# Side-chain swaps in a minibinder for an Mss4-like protein

The target is an Mss4-like protein from Debaryomycetaceae: MTIASIDNIDLSSQFIDNHKSIVLRCPFQNCRTRIIPYSNKLQFVEIKNAPNCVEISRYSSESDSTPATPQLPANSKEFYQVNDVWDFDNIGVSRPSKELLQREPIVAANDEHIEIERLLICSECEKGPLGFAGILKGAEKEHTNLQYFLGRDSVLYDY

The starting design is an 80-residue minibinder: MNREDVRKFLDKFRKQYPGWKKLSEEQLKELFRIVIRKDRPLMQTLLFDIETDEEFEKFVEELAEVMLKELKEMLKEEGQ

Predicted complex (target, then binder):
């Protein structure tokens, strides 16, 4: 079993060529709980104006105790889109914040405008943000309309 | 939070607590309350409008009752 950041795994080679079962895990040292199994359900997307999230590779130093307050990079951020909370083994959301609800909608694939509702956090240790959740602009505010964007750099890969 | 969500949460519960069948209804409801409180971040994805601790505690009581009722229905469907 190998646990690595995104920079230290060839994800397509391990998943497709080597047929590895890959599990995305909470990045925090005293947790490591299962977040979600890697599968074809995880749609890769780029989001240019995403909220700040934990970025392990950006903080890969001799210490993994660095607080997770990553800056939004000049480049687009990479996420896995998940549309059903029950696809996660462990995930949760923060309480709503007026600052998040007042943000301009993000522009996802197909020029869809998504209003950010919550930040994703680990349900086991309650630390994050690991990503964000939002609702398509104009859609009814209910959990079945939430789309979840898990940071590609916000999790560890267990293979 | 719909019926399917409750059943999926009960499936998660049964995996975590395989000895649940030995519990009385009162013990089972109390365990449900504990499990719901521990998984508050998940509950917040399922219920958009829970903002205060008082609202959450009311939801905990209501959901525990619903889970007990729904578990009984699931067991009937499973032939138990």
């Amino acid at each position: 079993m190998t646990i690595a950041s995104i920079d230290n795994i060839d994800l397509s080679s391990q998943f497709i060529d080597n047929h590895k079962s890959i599990v995305l895990r909470c990045p925090f040292q005293n947790c490591r709980t299962r977040i979600i199994p890697y599968s074809n359900k995880l749609q890769f997307v780029e989001i240019k104006n995403a909220p700040n999230c934990v970025e392990i590779s950006r903080y890969s130093s001799e210490s993994d105790s660095t607080p997770a307050t990553p800056q939004l990079p000049a480049n687009s951020k990479e996420f896995y889109q998940v549309n059903d909370v029950w696809d996660f083994d462990n995930i949760g959301v923060s309480r709503p914040s007026k600052e998040l609800l007042q943000r301009e909608p993000i522009v996802a694939a197909n020029d869809e405008h998504i209003e950010i509702e919550r930040l994703l956090i680990c349900s086991e240790c309650e630390k994050g943000p690991l990503g964000f959740a939002g609702i398509l602009k104009g859609a009814e505010k209910e959990h079945t309309n939430l789309q979840y964007f898990l940071g590609r750099d916000s999790v560890l890969y267990d293979y | 939070m719909n019926r399917e969500d409750v059943r999926k949460f009960l499936d998660k519960f049964r995996k975590q607590y395989p000895g649940w069948k030995k519990l009385s209804e009162e013990q089972l409801k109390e365990l449900f309350r504990i499990v719901i409180r521990k998984d508050r971040p998940l509950m917040q994805t399922l219920l958009f409008d829970i903002e205060t601790d008082e609202e959450f505690e009311k939801f905990v009581e209501e959901l525990a009752e619903v889970m007990l009722k729904e578990l009984k229905e699931m067991l009937k469907e499973e032939g138990q």

The site centers on target W86, a helix residue that the binder's first two helices pack against. A target loop runs on through V93 and R95, while R118 and H143 offer further contacts.

Nothing here comes from an assay: structures and binding effects alike are computed. Each trial is compared with the baseline, the best design so far.

## Trial 1: F48P

Binder F48, in a loop, packs against target E117, I135, K141, E142 and L146, and its backbone hydrogen-bonds to R118. Can proline stand in?

Result: The variant is a far poorer predicted binder, with no reliable pose. Proline probably sacrifices the ring's packing while constraining the backbone.

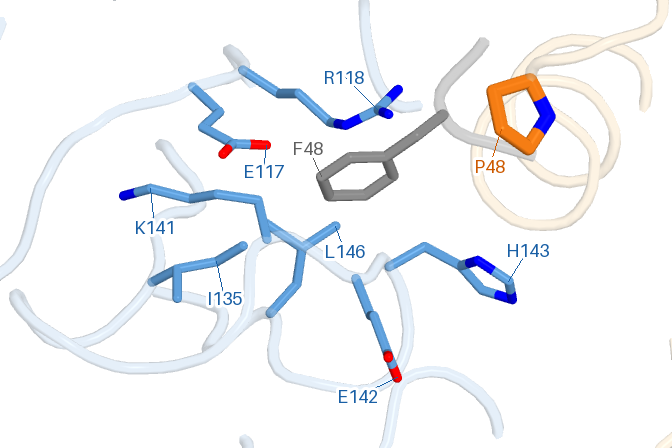
F48P near target R118, I135 and L146, with the old side chain gray, the new one orange and target residues blue. Each close-up shows one of several predicted models, with close polar atoms joined by dashes; some don't hold up in repeat predictions, and the text doesn't count them.

## Trial 2: L42R

In the binder's second helix, L42 rests against target W86. What does arginine do here?

Result: The modelled interaction gets much weaker, and the binder's placement becomes uncertain. A long, charged side chain likely suits this hydrophobic contact poorly.

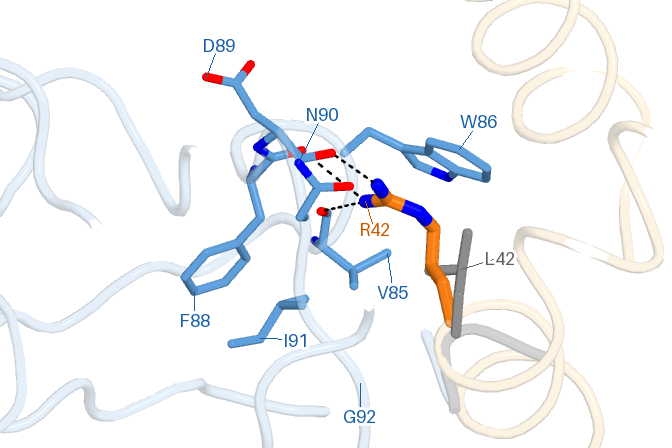
L42R beside target V85, W86, F88 and I91.

## Trial 3: T45A

Binder T45, also in the second helix, touches target V85, G92 and V93. How does the smaller alanine fare?

Result: The swap is expected to enhance affinity and joins the baseline. A45 touches only target V93, and binder F48 loses contact with target E117. Lost contacts don't explain the gain, though alanine favors helices and may ease crowding.

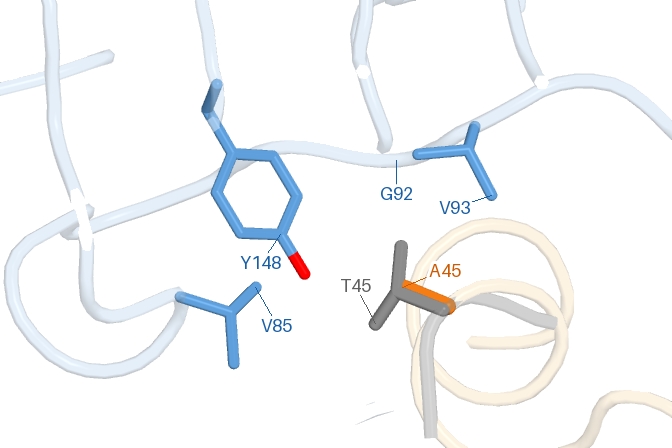
T45A near target V85, G92 and V93.

## Trial 4: D53R

D53, in the binder's third helix, forms a salt bridge with target R95. What if its charge is reversed?

Result: This is predicted to diminish binding sharply, and no clear pose emerges. Repulsion between two arginines plausibly replaces the attraction.

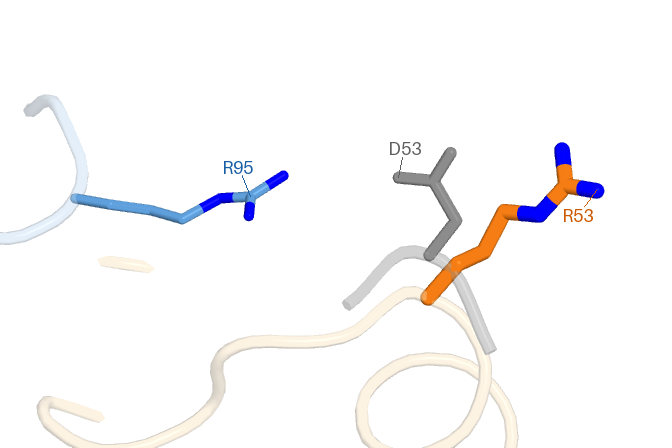
D53R with target R95.

## Trial 5: Q44D

Binder Q44, in the second helix, hydrogen-bonds to the backbone of target V93, while its own backbone bonds to target R118. Does aspartate suit this spot?

Result: The variant is a better predicted binder, so the baseline becomes Q44D/T45A. D44 keeps the R118 bond but loses the one to V93, and binder F48 regains target E117. The negative charge may complement nearby target R95 and R118.

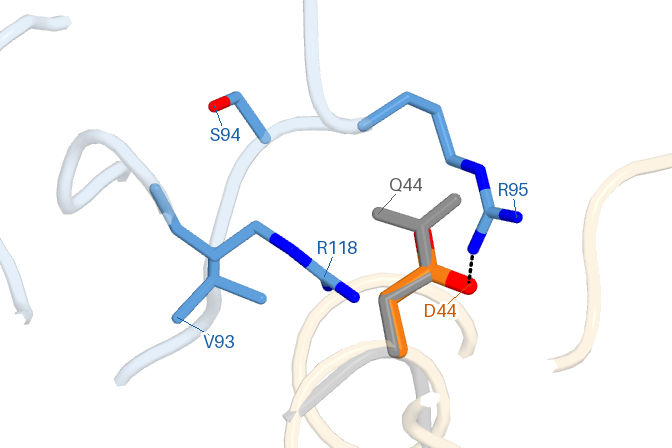
Q44D among target V93, R95 and R118.

## Trial 6: F48D

Binder F48 now lies against target E117, R118, I135, K141, E142, H143 and L146. Can aspartate replace the ring?

Result: The swap is expected to hurt badly, leaving no dependable pose. In this baseline, a small charged group probably cannot repay the loss of such broad packing.

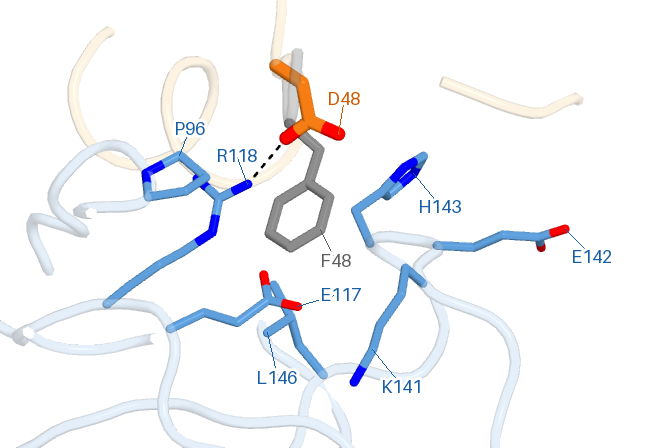
F48D near target E117, R118, E142 and L146.

## Trial 7: L46Q

L46, in the binder's second helix, leans on target W86. What happens with polar glutamine?

Result: Predicted binding is greatly diminished, and the pose is unresolved. An amide is likely a poorer partner than leucine for the tryptophan ring.

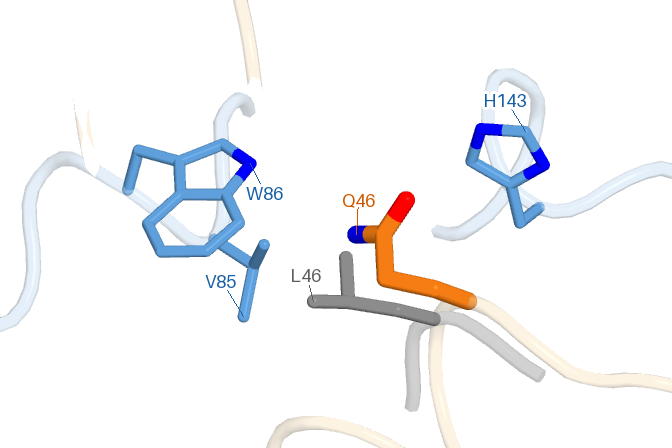
L46Q beside target V85, W86 and H143.

## Trial 8: D44Q/L46M/F48D

Binder D44 makes a backbone bond to target R118, L46 touches target W86, and F48 covers the patch around target I135 and L146. What comes of restoring glutamine at 44, with methionine at 46 and aspartate at 48?

Result: The modelled interaction gets stronger, making T45A/L46M/F48D the baseline. The pose shifts. Binder Q44 packs against target V93 and R95, and M46 against target W86 and H143. Binder D48 forms a salt bridge with target R118, and its backbone bonds to target R95.

Elsewhere, binder M1, K8 and K12 gain contacts with target W86, D84 and D89, respectively. Binder R40 no longer sits close to the like-charged target R95, while P41 loses target G92 and I121.

F48D alone is predicted to hurt, so its effect seems to depend on its neighbors and the shifted pose. No single swap can take the credit.

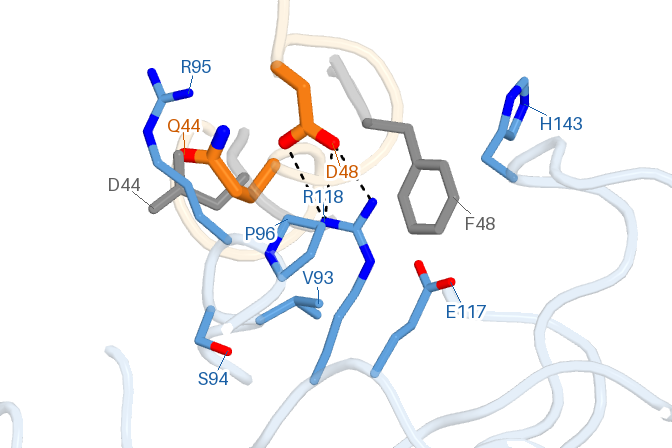
F48D and D44Q with target V93, R95 and R118.

## Trial 9: D5E

In the binder's first helix, D5 hydrogen-bonds to target W86 and H143 and also packs against W86. Does a longer acid serve?

Result: Glutamate is expected to reduce affinity steeply, and the binder cannot be placed reliably. The charge is unchanged, which suggests that these bonds depend on aspartate's shorter reach.

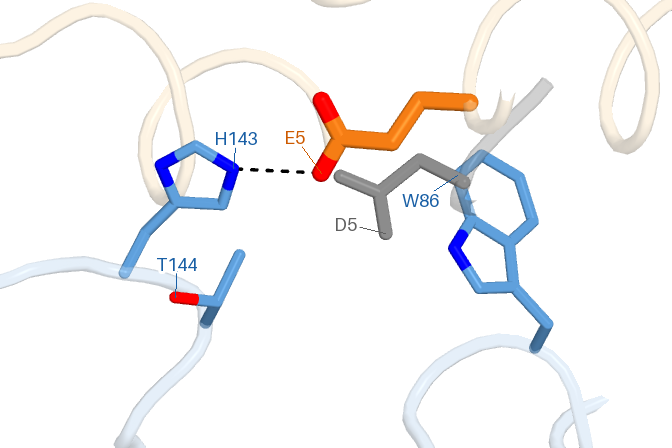
D5E near target W86, H143 and T144.

## Trial 10: D5Y

What if binder D5, the link between target W86 and H143, becomes tyrosine?

Result: This is a much poorer predicted binder, without a convincing pose. Like glutamate, tyrosine is probably too long to preserve the hydrogen bonds.

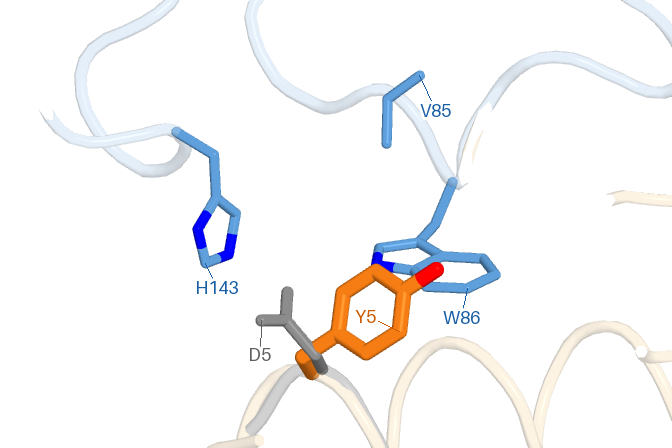
D5Y laid onto the baseline's pose, beside target V85, W86 and H143.

## Trial 11: G79N

Binder G79, at the end of the third helix, has no consistent contact with the target. Does asparagine make a difference?

Result: Predicted binding is essentially unchanged, and the baseline keeps glycine. N79 also makes no lasting contact, presumably because it lies away from the site.

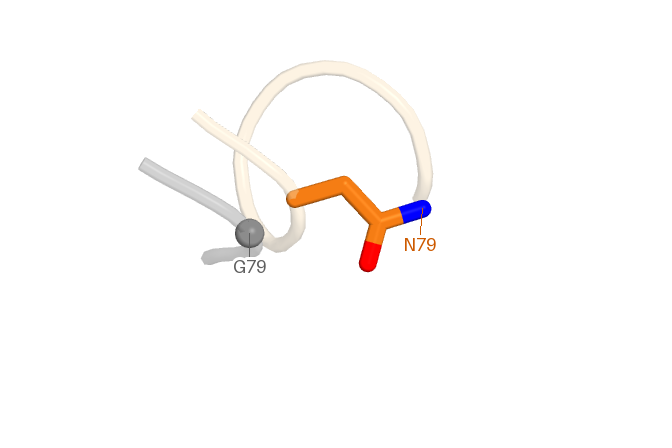
G79N, with no target residue close enough to draw.

## Trial 12: M1L

The binder's first residue, M1, touches target W86. Can leucine do the same job?

Result: The swap is expected to hurt considerably, and the pose becomes uncertain. Branched leucine may lack methionine's reach, though one contact hardly explains so large an effect.

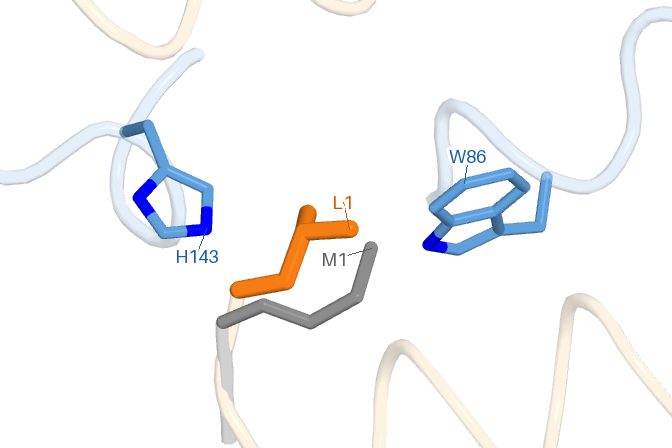
M1L with target W86 and H143.

## Trial 13: D48Y

Binder D48 pairs with target R118 and makes a backbone bond to target R95. How does a return to an aromatic ring fare?

Result: With tyrosine, the modelled interaction gets far weaker and has no settled pose. Although phenylalanine serves in earlier baselines, this one likely relies on the salt bridge.

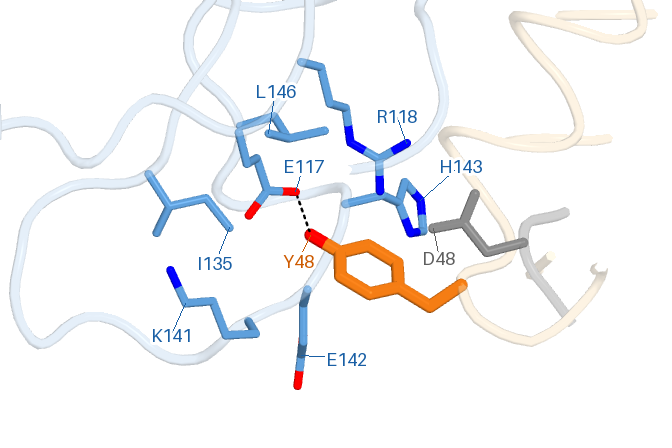
D48Y near target E117, R118, I135 and L146.

## Trial 14: M46Y

Binder M46 sits against target W86 and H143. Would tyrosine suit these aromatic neighbors?

Result: The swap is expected to reduce affinity. Y46 touches both, but binder D5 loses its hydrogen bond to target H143. The rigid ring may disturb an arrangement that flexible methionine accommodates.

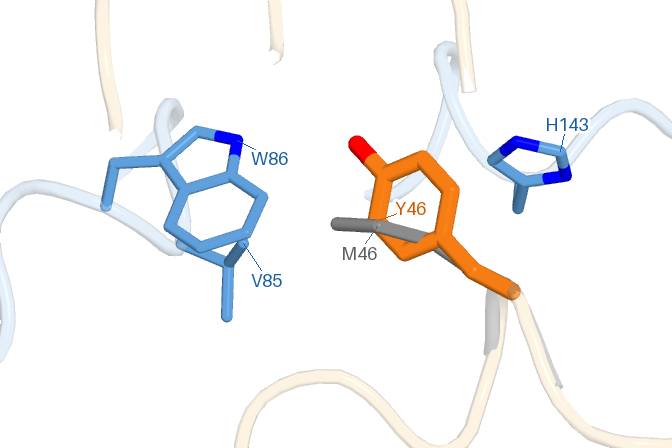
M46Y beside target V85, W86 and H143.

## Trial 15: L47E

L47, in the binder's loop, only grazes target R95. What does a negative charge do here?

Result: Glutamate makes a far poorer predicted binder, with no trustworthy pose. The faint contact doesn't account for this; leucine may instead support the binder's own loop.

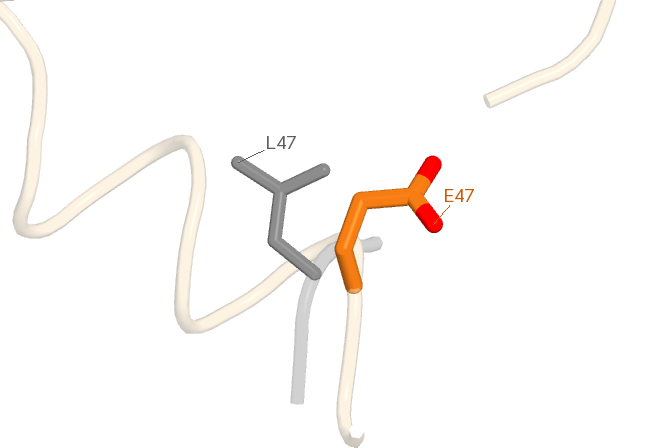
L47E, with no target residue near enough to show.

## Trial 16: L47I

Can isoleucine, just as hydrophobic, replace binder L47 where it brushes target R95?

Result: It is predicted to diminish binding greatly. I47 makes no persistent target contact. Both swaps here suggest that leucine's shape matters, perhaps for positioning binder D48.

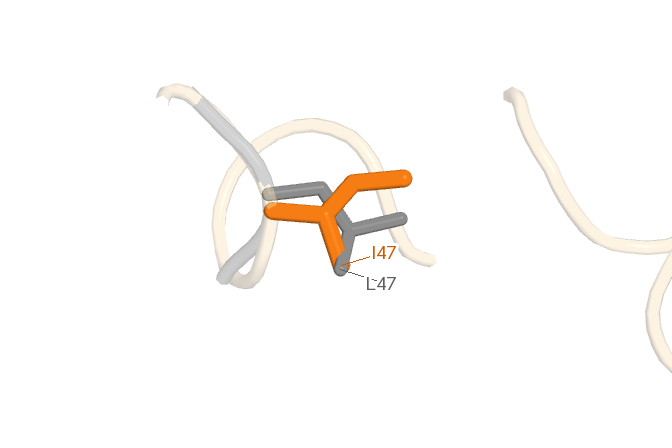
L47I, with no target residue within drawing range.

## Trial 17: L42W/Q44I/D48W

Binder L42 now nestles among target V85, W86, F88 and I91, bonding backbone to backbone with I91. Binder Q44 touches target V93 and R95, and D48 pairs with target R118. What if these become tryptophan, isoleucine and tryptophan?

Result: The modelled interaction gets much weaker, and no firm pose appears. Crowding at 42 and a lost salt bridge are plausible causes, but the effects cannot be separated.

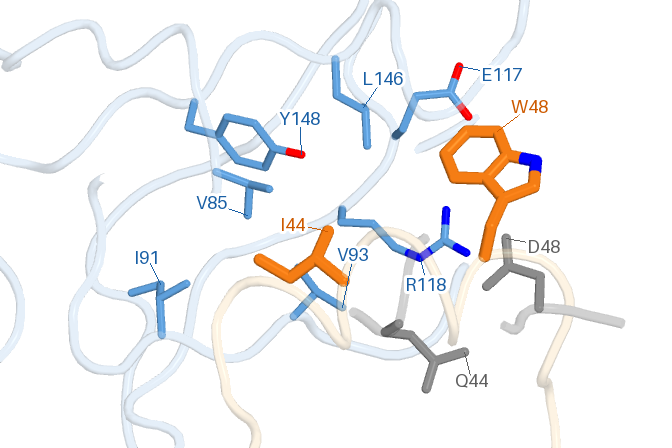
D48W and Q44I near target V93, E117 and R118.

## Trial 18: F9M/L42P/D48S

Binder F9, in the first helix, packs against target W86, as does L42, while D48 engages target R118. How do methionine, proline and serine fare in their places?

Result: Together they are expected to reduce affinity severely, leaving the placement in doubt. Proline may distort the second helix, though either other swap could contribute.

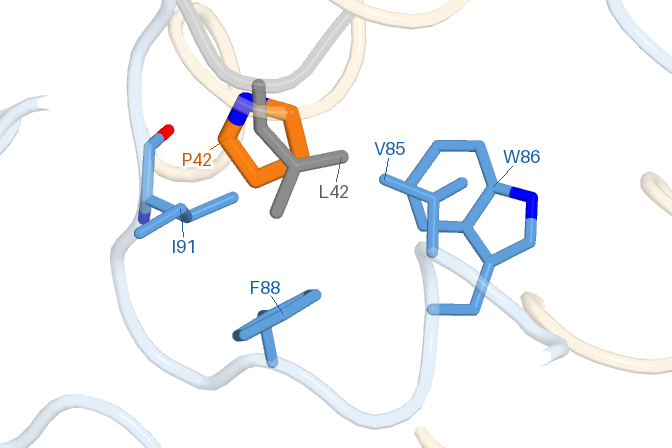
L42P among target V85, W86, F88 and I91.

## Trial 19: L42E

What happens when glutamate alone replaces binder L42 amid target V85, W86, F88 and I91?

Result: The variant is a far poorer predicted binder and lacks a well-defined pose. As with arginine, burying a charge in this hydrophobic patch is probably costly.

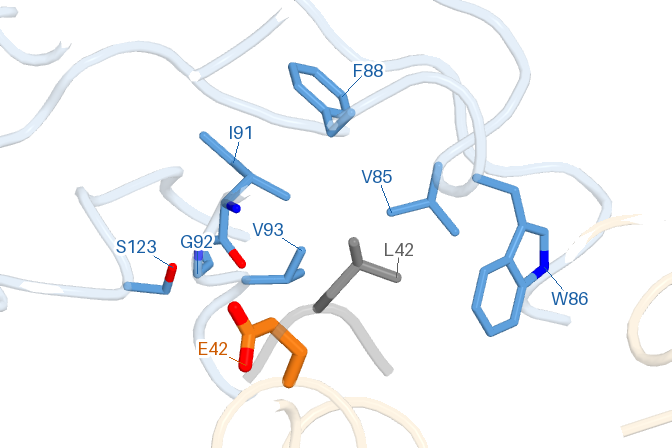
L42E laid onto the baseline's pose, near target V85, W86, F88 and I91.

## The final design

The best design is T45A/L46M/F48D from trial 8, a far better predicted binder than the start, with a confidently modelled interface.

Its sequence is: MNREDVRKFLDKFRKQYPGWKKLSEEQLKELFRIVIRKDRPLMQAMLDDIETDEEFEKFVEELAEVMLKELKEMLKEEGQ

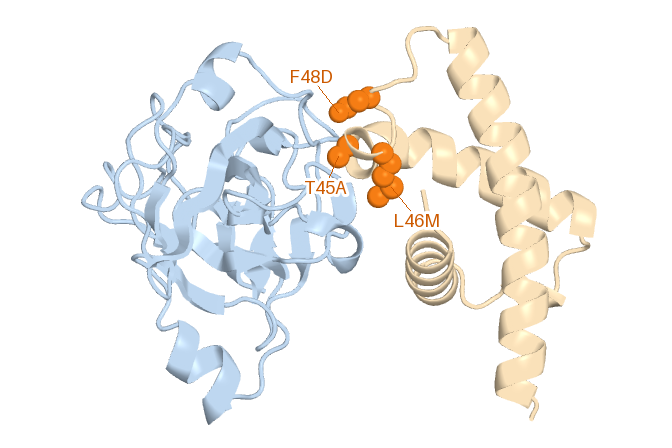
The final complex, with the target pale blue, the binder pale orange and side chains that differ from the start as orange spheres.

## What this target wants

The predictions favor a hydrophobic collar around target W86, supplied by binder M1, F9, L42, M43 and M46. They prefer leucine to either charge at 42, methionine to leucine at 1, and a nonpolar, nonaromatic side chain at 46. A short aspartate at binder position 5 links target W86 and H143.

Along the target loop, binder P41 and L42 make backbone bonds to target V93 and I91, and small alanine is favored at 45. Binder position 48 depends on context: phenylalanine suits the original pose, while aspartate, accompanied by Q44 and M46, pairs with target R118 in the shifted one. Aspartate at 44 is favored in the original setting.

The predictions argue against longer side chains at binder position 5, replacing L47, reversing the charge at 53 while it faces target R95, and proline at 48 and probably 42. Even conservative swaps can carry a large predicted cost at this interface.